Engineer: The target is an ABM domain-containing protein from Pleosporomycetidae: MAGAVHVIAFITAAPGKKDRILEVLVATAAKIKENEPDTLQYEFYWDEKNGQFVFIEKYKNSDAVTAHRGQPYYSEIKALAEAEQLLAAPIEARLIAPVGGFAR

The starting design is an 89-residue minibinder: MSPLFKEILRKDLKYVPRRLREIAREFEELEREGKVEEGKRKARKGVFLVRIFIRELKKEVKEADDPELEGMLEAAEYEADELEKKLAQ

This is the structural model for those sequences.
Amino acid sequence: MAGAVHVIAFITAAPGKKDRILEVLVATAAKIKENEPDTLQYEFYWDEKNGQFVFIEKYKNSDAVTAHRGQPYYSEIKALAEAEQLLAAPIEARLIAPVGGFAR
Amino acid sequence: MSPLFKEILRKDLKYVPRRLREIAREFEELEREGKVEEGKRKARKGVFLVRIFIRELKKEVKEADDPELEGMLEAAEYEADELEKKLAQ
Repeated sequence: MAGAVHVIAFITAAPGKKDRILEVLVATAAKIKENEPDTLQYEFYWDEKNGQFVFIEKYKNSDAVTAHRGQPYYSEIKALAEAEQLLAAPIEARLIAPVGGFAR
Repeated sequence: MSPLFKEILRKDLKYVPRRLREIAREFEELEREGKVEEGKRKARKGVFLVRIFIRELKKEVKEADDPELEGMLEAAEYEADELEKKLAQ
């Protein structure tokens, strides 16, 4: 709980690329679940109005963030997105801090 | 740039040389087994993926404007260059 790292991220789909990106993300999420025990939350949603996937991420600590960012499949996705021209904008990720609210 | 992000970036920059040395060790094992071409293909793929990570880190290091992080990036780039030279022989 203390020391957890929270991230919100955005992947903006190029026209017609939503389903291809989703396919890649589902496969990648399976690898994250299998290989990253300290990635505690990795959920993604589709924002229809803005044409982008929105990620809600939680890591045990900063070491877990490096473990995630350093995975070969994380670099593979970036290479794939470039090769297939999947994105309309650069991937955006922001560190955020919990300041209130609740979850059940 | 937040202190937390600089901490993550510093850890990323330490990880890169460790990963490159791991790739080099794996190549050397395959080389000793007589599997030189398999070893080169695997190591080149590993270095390619590390170069993608380095490219992203370079953007963040530029934003950080921190001499320590710049030095760590230069060291990581040097190690990647040296491994690539080894794989080209």

Where do they meet?

Analyst: The binder's first helix lies against target Ser62 to Gly70 and the strand residues Val5 and Leu95. Its second helix covers target Arg69 to Glu82. All structures and binding outcomes here are computed estimates, and none has been measured.

Engineer: The first variant mutates the binder with S2H, I8F and F53P. Ser2 grazes target Leu95, Ile8 packs against Ser62, Val65 and Leu95, and Phe53 against Arg69 and Gly70. What happens?

Analyst: It is predicted to bind far worse than the start, with no reliable placement. Proline probably disrupts the second helix, and phenylalanine may crowd position 8.

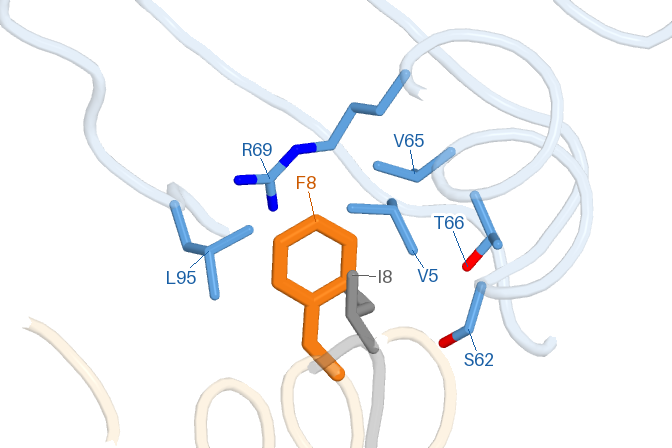
I8F near target Ser62, Val65 and Leu95, with the old side chain gray, the new one orange and target residues blue. The close-ups each come from a single predicted structure, whose polar contacts are dashed; the text follows the consensus of the predictions, so the two can differ.

Engineer: What about K11R and E60L? Lys11 hydrogen-bonds to target Ser62 and forms a salt bridge with Asp63, while Glu60 pairs with Arg69.

Analyst: This ranks far below the start, and its docking is uncertain. Arginine keeps the charge but changes shape, while leucine cannot form a salt bridge. Either could matter.

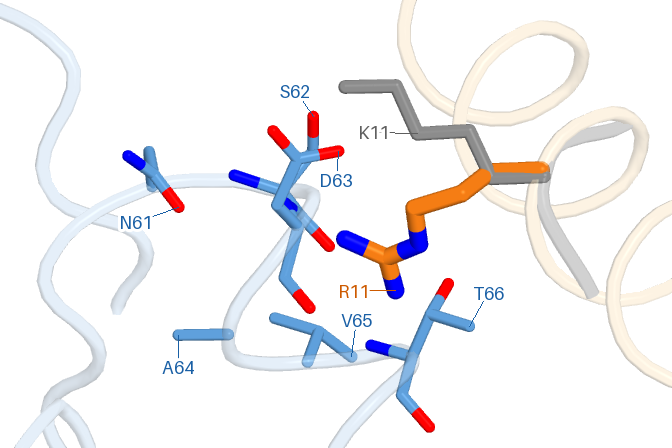
K11R overlaid on the earlier pose, near target Ser62 and Asp63.

Engineer: And S2F, Y15L and R55N? Ser2 brushes target Leu95, Tyr15 rests on Thr66 and hydrogen-bonds to Gly70's backbone, and Arg55 pairs with Glu82.

Analyst: Predicted affinity decreases sharply. Leu15 keeps only target Thr66, and Phe2 and Asn55 make no lasting contact. Binder Glu56 gains target Arg69 and Tyr74, but that apparently cannot offset losses including the Glu82 salt bridge.

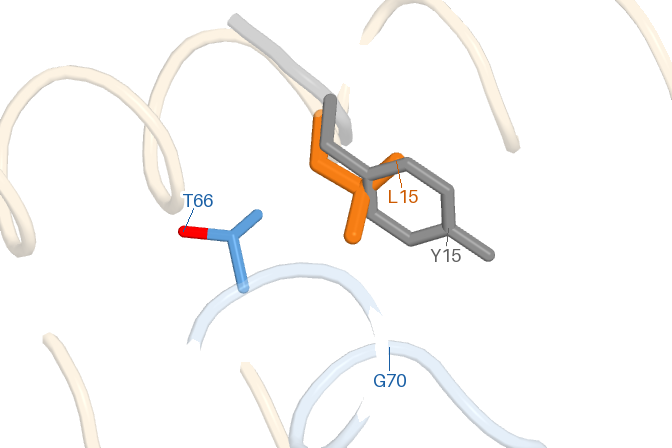
Y15L beside target Thr66 and Gly70.

Engineer: Take L4W, D12Y and Y15S. Leu4 sits against target Val5 and Leu95, Asp12 hydrogen-bonds to Thr66 and pairs with Arg69, and Tyr15 covers Thr66 and Gly70.

Analyst: It scores far below the start, without a credible pose. Bulky rings replacing leucine and a small acid may fit poorly, and serine offers little packing surface.

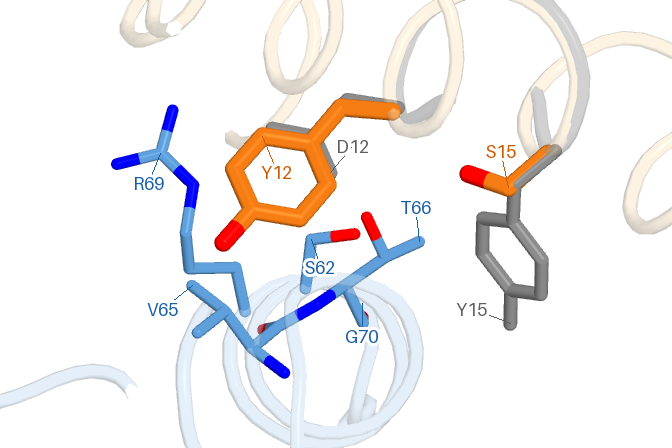
D12Y and Y15S overlaid on the earlier pose, near target Thr66, Arg69 and Gly70.

Engineer: How do F53W and A75E fare? Phe53 lies on target Arg69 and Gly70, and binder Ala75, in the third helix, has no stable target contact.

Analyst: The variant is predicted to bind better and becomes the running best, carrying both mutations forward. Trp53 keeps the same partners, and binder Glu75 stays off the interface. Binder Ile8 gains target Arg69, while Tyr15 loses Gly70. The broader ring may cover the arginine and glycine more fully, though neither mutation is isolated.

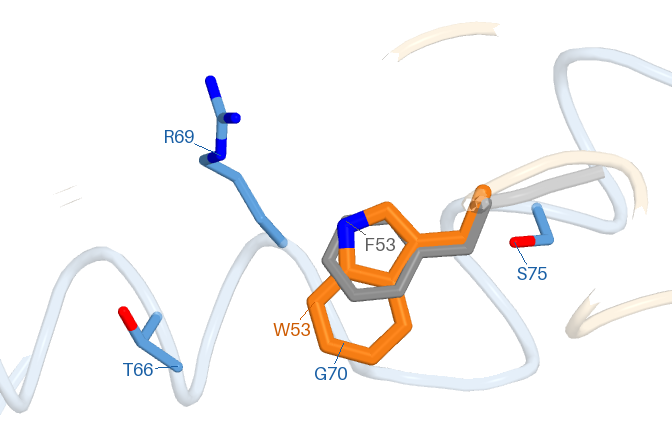
F53W beside target Arg69 and Gly70.

Engineer: Consider K45L, L49M and R55K. Lys45 pairs with target Glu76, Leu49 nestles against Pro72, Ser75 and Glu76, and Arg55 pairs with Glu82.

Analyst: It ranks lower than the running best. Met49 preserves leucine's contacts, but Leu45 leaves target Glu76 and Lys55 hardly reaches Glu82. Losing those salt bridges is a plausible cause.

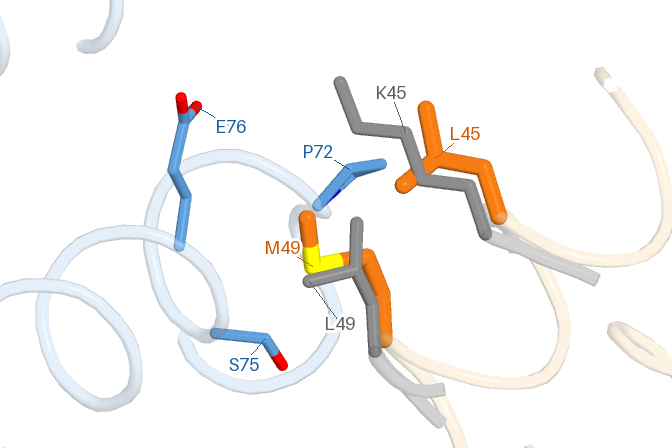
L49M and K45L near target Pro72, Ser75 and Glu76.

Engineer: What of F5T, I52E and E56D? Binder Phe5 contacts target Leu95, Ile52 contacts Ser75 and Lys78, and Glu56 leans on Lys78.

Analyst: This is expected to be a much weaker binder. Asp56 pairs with target Lys78, but Thr5 scarcely meets Leu95, and Glu52 brings negative charge close to Glu82. Repulsion and reduced hydrophobic packing probably outweigh the pairing.

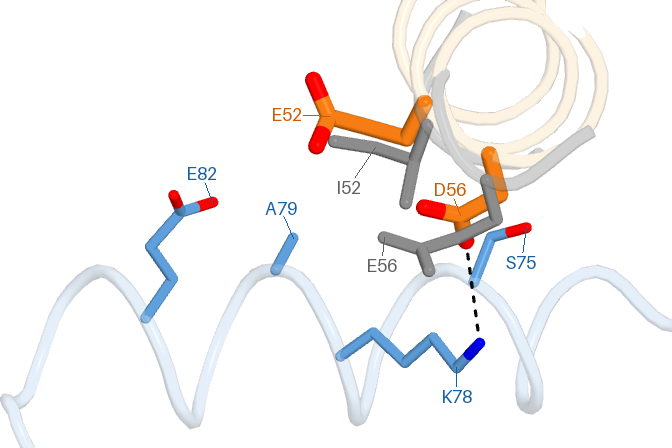
I52E and E56D near target Ser75, Lys78 and Glu82.

Engineer: Suppose L4H, D12Y and R55Q. Leu4 touches target Val5 and Leu95, Asp12 holds Thr66 and Arg69, and Arg55 holds Glu82.

Analyst: It ranks far lower, and no dependable arrangement emerges. Removing charge partners on both helices while making position 4 more polar could explain that.

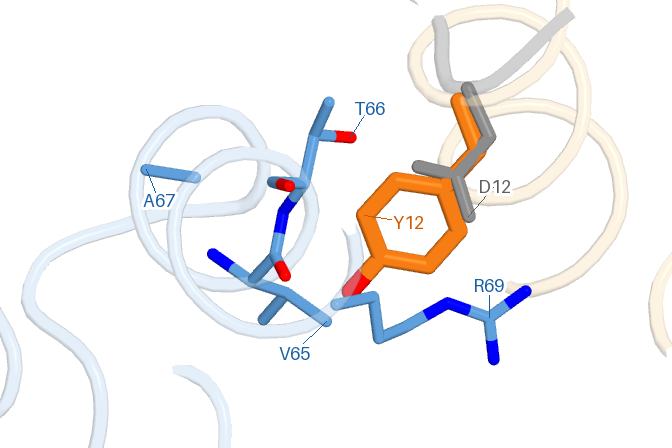
D12Y overlaid on the earlier pose, near target Thr66 and Arg69.

Engineer: And E7F, K11N and D12G? Glu7 and Lys11 hydrogen-bond to target Ser62, Lys11 also meets Asp63 and Thr66, and Asp12 engages Thr66 and Arg69.

Analyst: Predicted affinity decreases greatly, leaving the pose unresolved. These mutations probably dismantle the first helix's polar network, and glycine may loosen the helix itself.

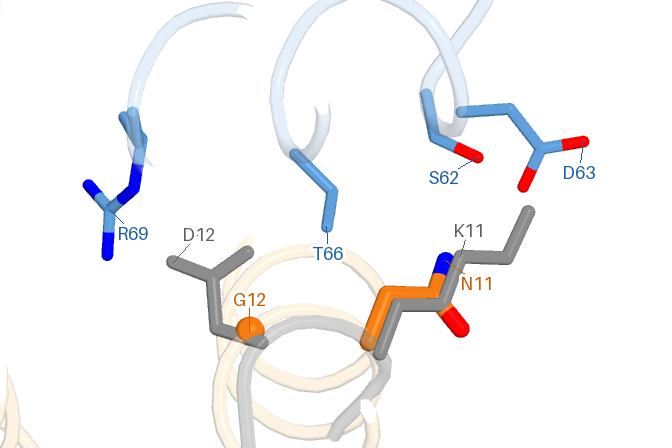
K11N and D12G overlaid on the earlier pose, near target Ser62, Asp63, Thr66 and Arg69.

Engineer: How about L4A, E7D and L49I? Leu4 covers target Val5 and Leu95, Glu7 bonds to Ser62, and Leu49 contacts Pro72, Ser75 and Glu76, with a backbone hydrogen bond to Ser75.

Analyst: The variant scores well below the running best. Ala4 only skims target Leu95, Asp7 loses Ser62, and Ile49 loses Ser75. Shorter or differently branched side chains seem to loosen the fit along both helices.

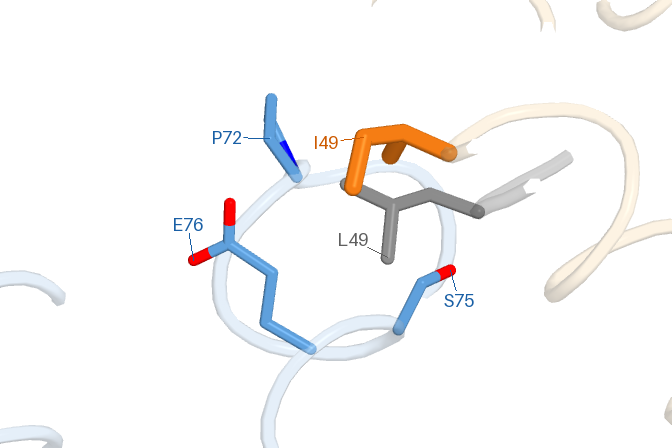
L49I beside target Pro72, Ser75 and Glu76.

Engineer: Take L4I, D12E and E60W. Leu4 meets target Val5 and Leu95, Asp12 bonds to Thr66, and both Asp12 and Glu60 pair with Arg69.

Analyst: It is predicted to bind much worse, with no trustworthy placement. Glutamate keeps the charge at 12 but may be too long. The uncharged tryptophan or isoleucine's branching could equally be responsible.

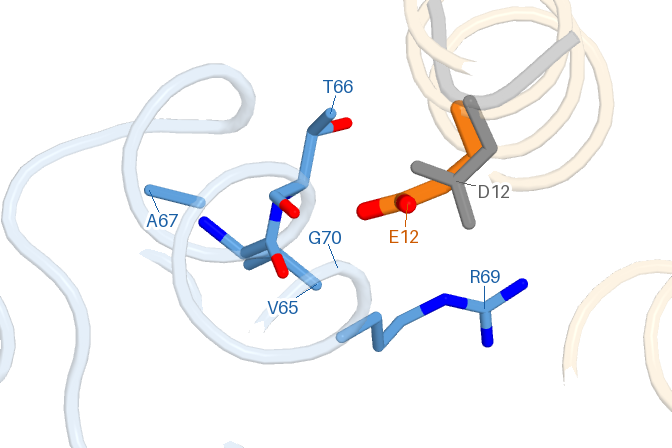
D12E overlaid on the earlier pose, near target Thr66 and Arg69.

Engineer: What follows from E7N and E60K? Glu7 hydrogen-bonds to target Ser62, and Glu60 pairs with Arg69.

Analyst: The design ranks far lower. Asn7 just brushes target Ser62, and Lys60 makes no persistent contact. Reversing the charge at 60 removes a partner for Arg69 and may repel it.

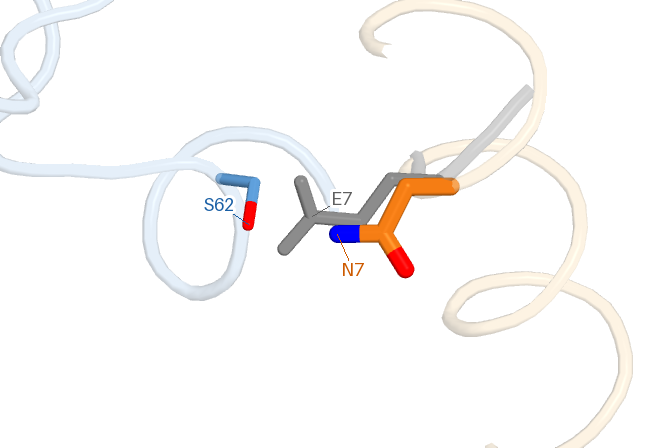
E7N beside target Ser62.

Engineer: And K11Q with E56I? Lys11 contacts target Ser62, Asp63 and Thr66, while Glu56 rests against Lys78.

Analyst: A much weaker binder is expected, and its position is uncertain. Each mutation removes a charge near an opposite charge on the target, which may be the cost.

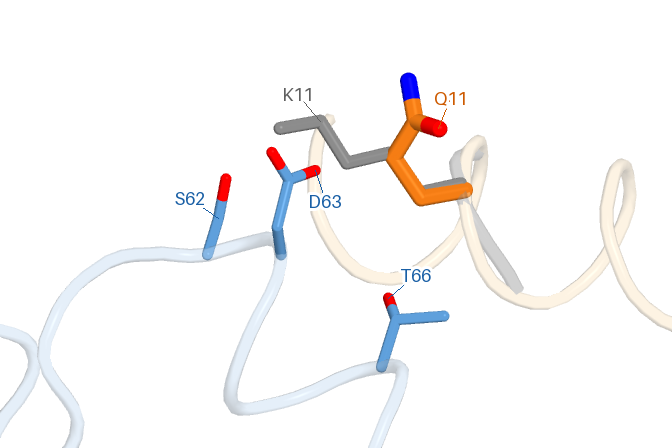
K11Q overlaid on the earlier pose, near target Ser62, Asp63 and Thr66.

Engineer: Consider Y15F, P17K and I52V. Tyr15 now contacts target Thr66, Pro17 has no regular target partner, and Ile52 touches Ser75 and Lys78.

Analyst: Predicted affinity increases, and the running best takes all three mutations. Phe15 reaches target Thr66 and Gly70, Val52 keeps only Ser75, and Lys17 stays off the interface. The ring may settle better without its hydroxyl, and removing proline may steady the first helix, but their contributions cannot be separated.

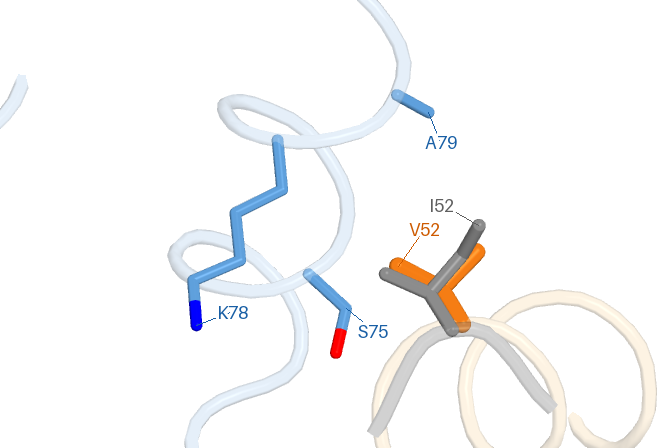
I52V near target Ser75 and Lys78.

Engineer: What about E7D, I8V and F48L? In the running best, Glu7 grazes target Ser62, Ile8 contacts Ser62 and Val65, and Phe48 covers Ala79.

Analyst: It scores far below that design. Asp7 hydrogen-bonds to target Ser62 and Val8 keeps isoleucine's partners, but Leu48 loses Ala79. Reduced hydrophobic bulk at 8 and 48 is a likely explanation.

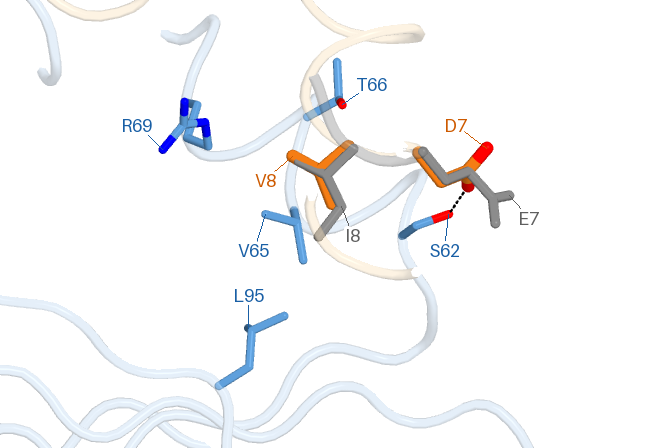
I8V and E7D near target Ser62 and Val65.

Engineer: How do K11R, D12M and R55N fare? Lys11 pairs with target Asp63, Asp12 with Arg69, and Arg55 with Glu82.

Analyst: The variant is predicted to bind far worse and lacks a convincing pose. Methionine and asparagine cannot form those salt bridges, which probably contributes, while arginine's own effect remains unclear.

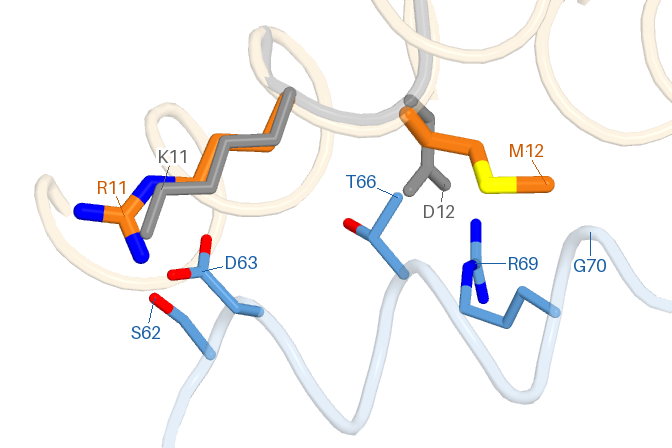
K11R and D12M overlaid on the earlier pose, near target Asp63, Thr66 and Arg69.

Engineer: Take F5M and L30F. Binder Phe5 rests on target Leu95, and Leu30 has no stable target contact.

Analyst: It ranks about level, so the running best stays. Met5 still meets target Leu95, and Phe30 stays off the interface. A flexible hydrophobic chain apparently serves as well as a ring at position 5.

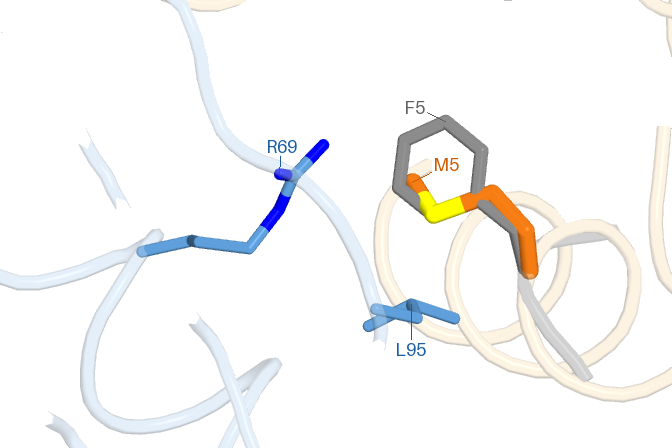
F5M near target Arg69 and Leu95.

Engineer: And F5M, K45Y and K59E? Binder Phe5 contacts target Leu95, Lys45 now only grazes Glu76, and Lys59 has no lasting target partner.

Analyst: This is expected to be a stronger binder, and all three mutations enter the running best. Met5 keeps target Leu95, Tyr45 packs against and hydrogen-bonds to Glu76, and Glu59 stays off the interface. Binder Glu56 gains target Arg69 and Tyr74. Tyrosine's fuller contact may help, though it is not isolated.

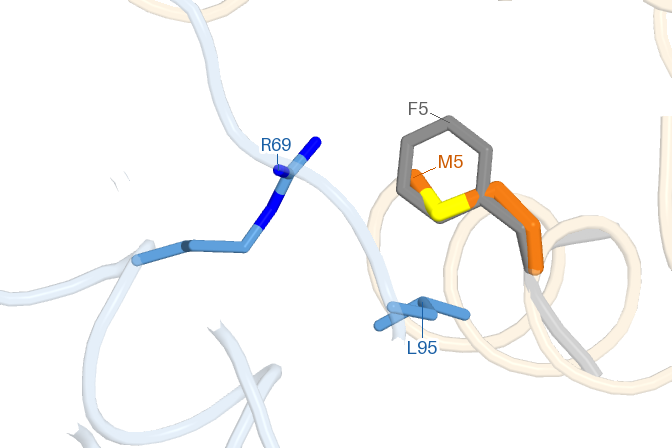
F5M beside target Arg69 and Leu95.

Engineer: Which design is best overall?

Analyst: That one, carrying F5M, Y15F, P17K, K45Y, I52V, F53W, K59E and A75E. It ranks far higher than the start, with a confidently predicted interface. Its sequence is: MSPLMKEILRKDLKFVKRRLREIAREFEELEREGKVEEGKRKARYGVFLVRVWIRELKEEVKEADDPELEGMLEEAEYEADELEKKLAQ

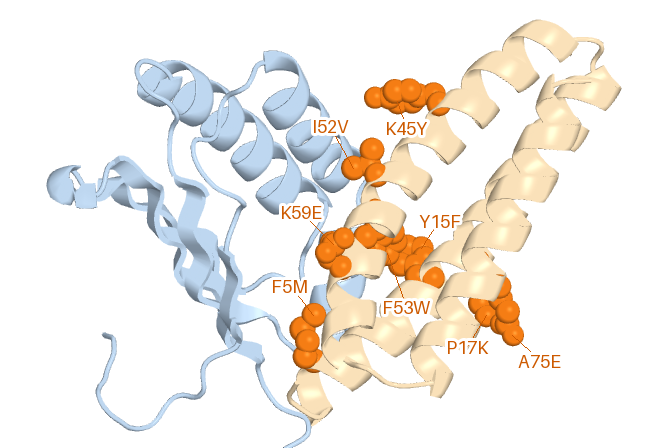
The final complex, with the target pale blue, the binder pale orange and side chains that differ from the start as orange spheres.

Engineer: What does this target want from a binder?

Analyst: The predictions favor hydrophobic packing framed by complementary charges. On the binder's first helix, Leu4, methionine or phenylalanine at 5, and Ile8 cover the target patch around Val5, Val65 and Leu95. Binder Glu7, Lys11 and Asp12 supply polar partners for target Ser62, Asp63, Thr66 and Arg69, while Phe15 lies over Thr66 and Gly70.

On the second helix, they favor aromatic Tyr45, Phe48 and Trp53 against target Glu76, Ala79 and the Arg69–Gly70 surface respectively, with aliphatic Leu49 and Val52 against Ser75. Binder Glu56 and Glu60 should stay acidic near target Arg69, and Arg55 should reach Glu82.

They argue against an acid at binder position 52, a base at 60, proline at 53, smaller side chains at 4, 8 or 48, and replacing Lys11 or Asp12 even conservatively. Because mutations always come in groups, each individual preference is an inference.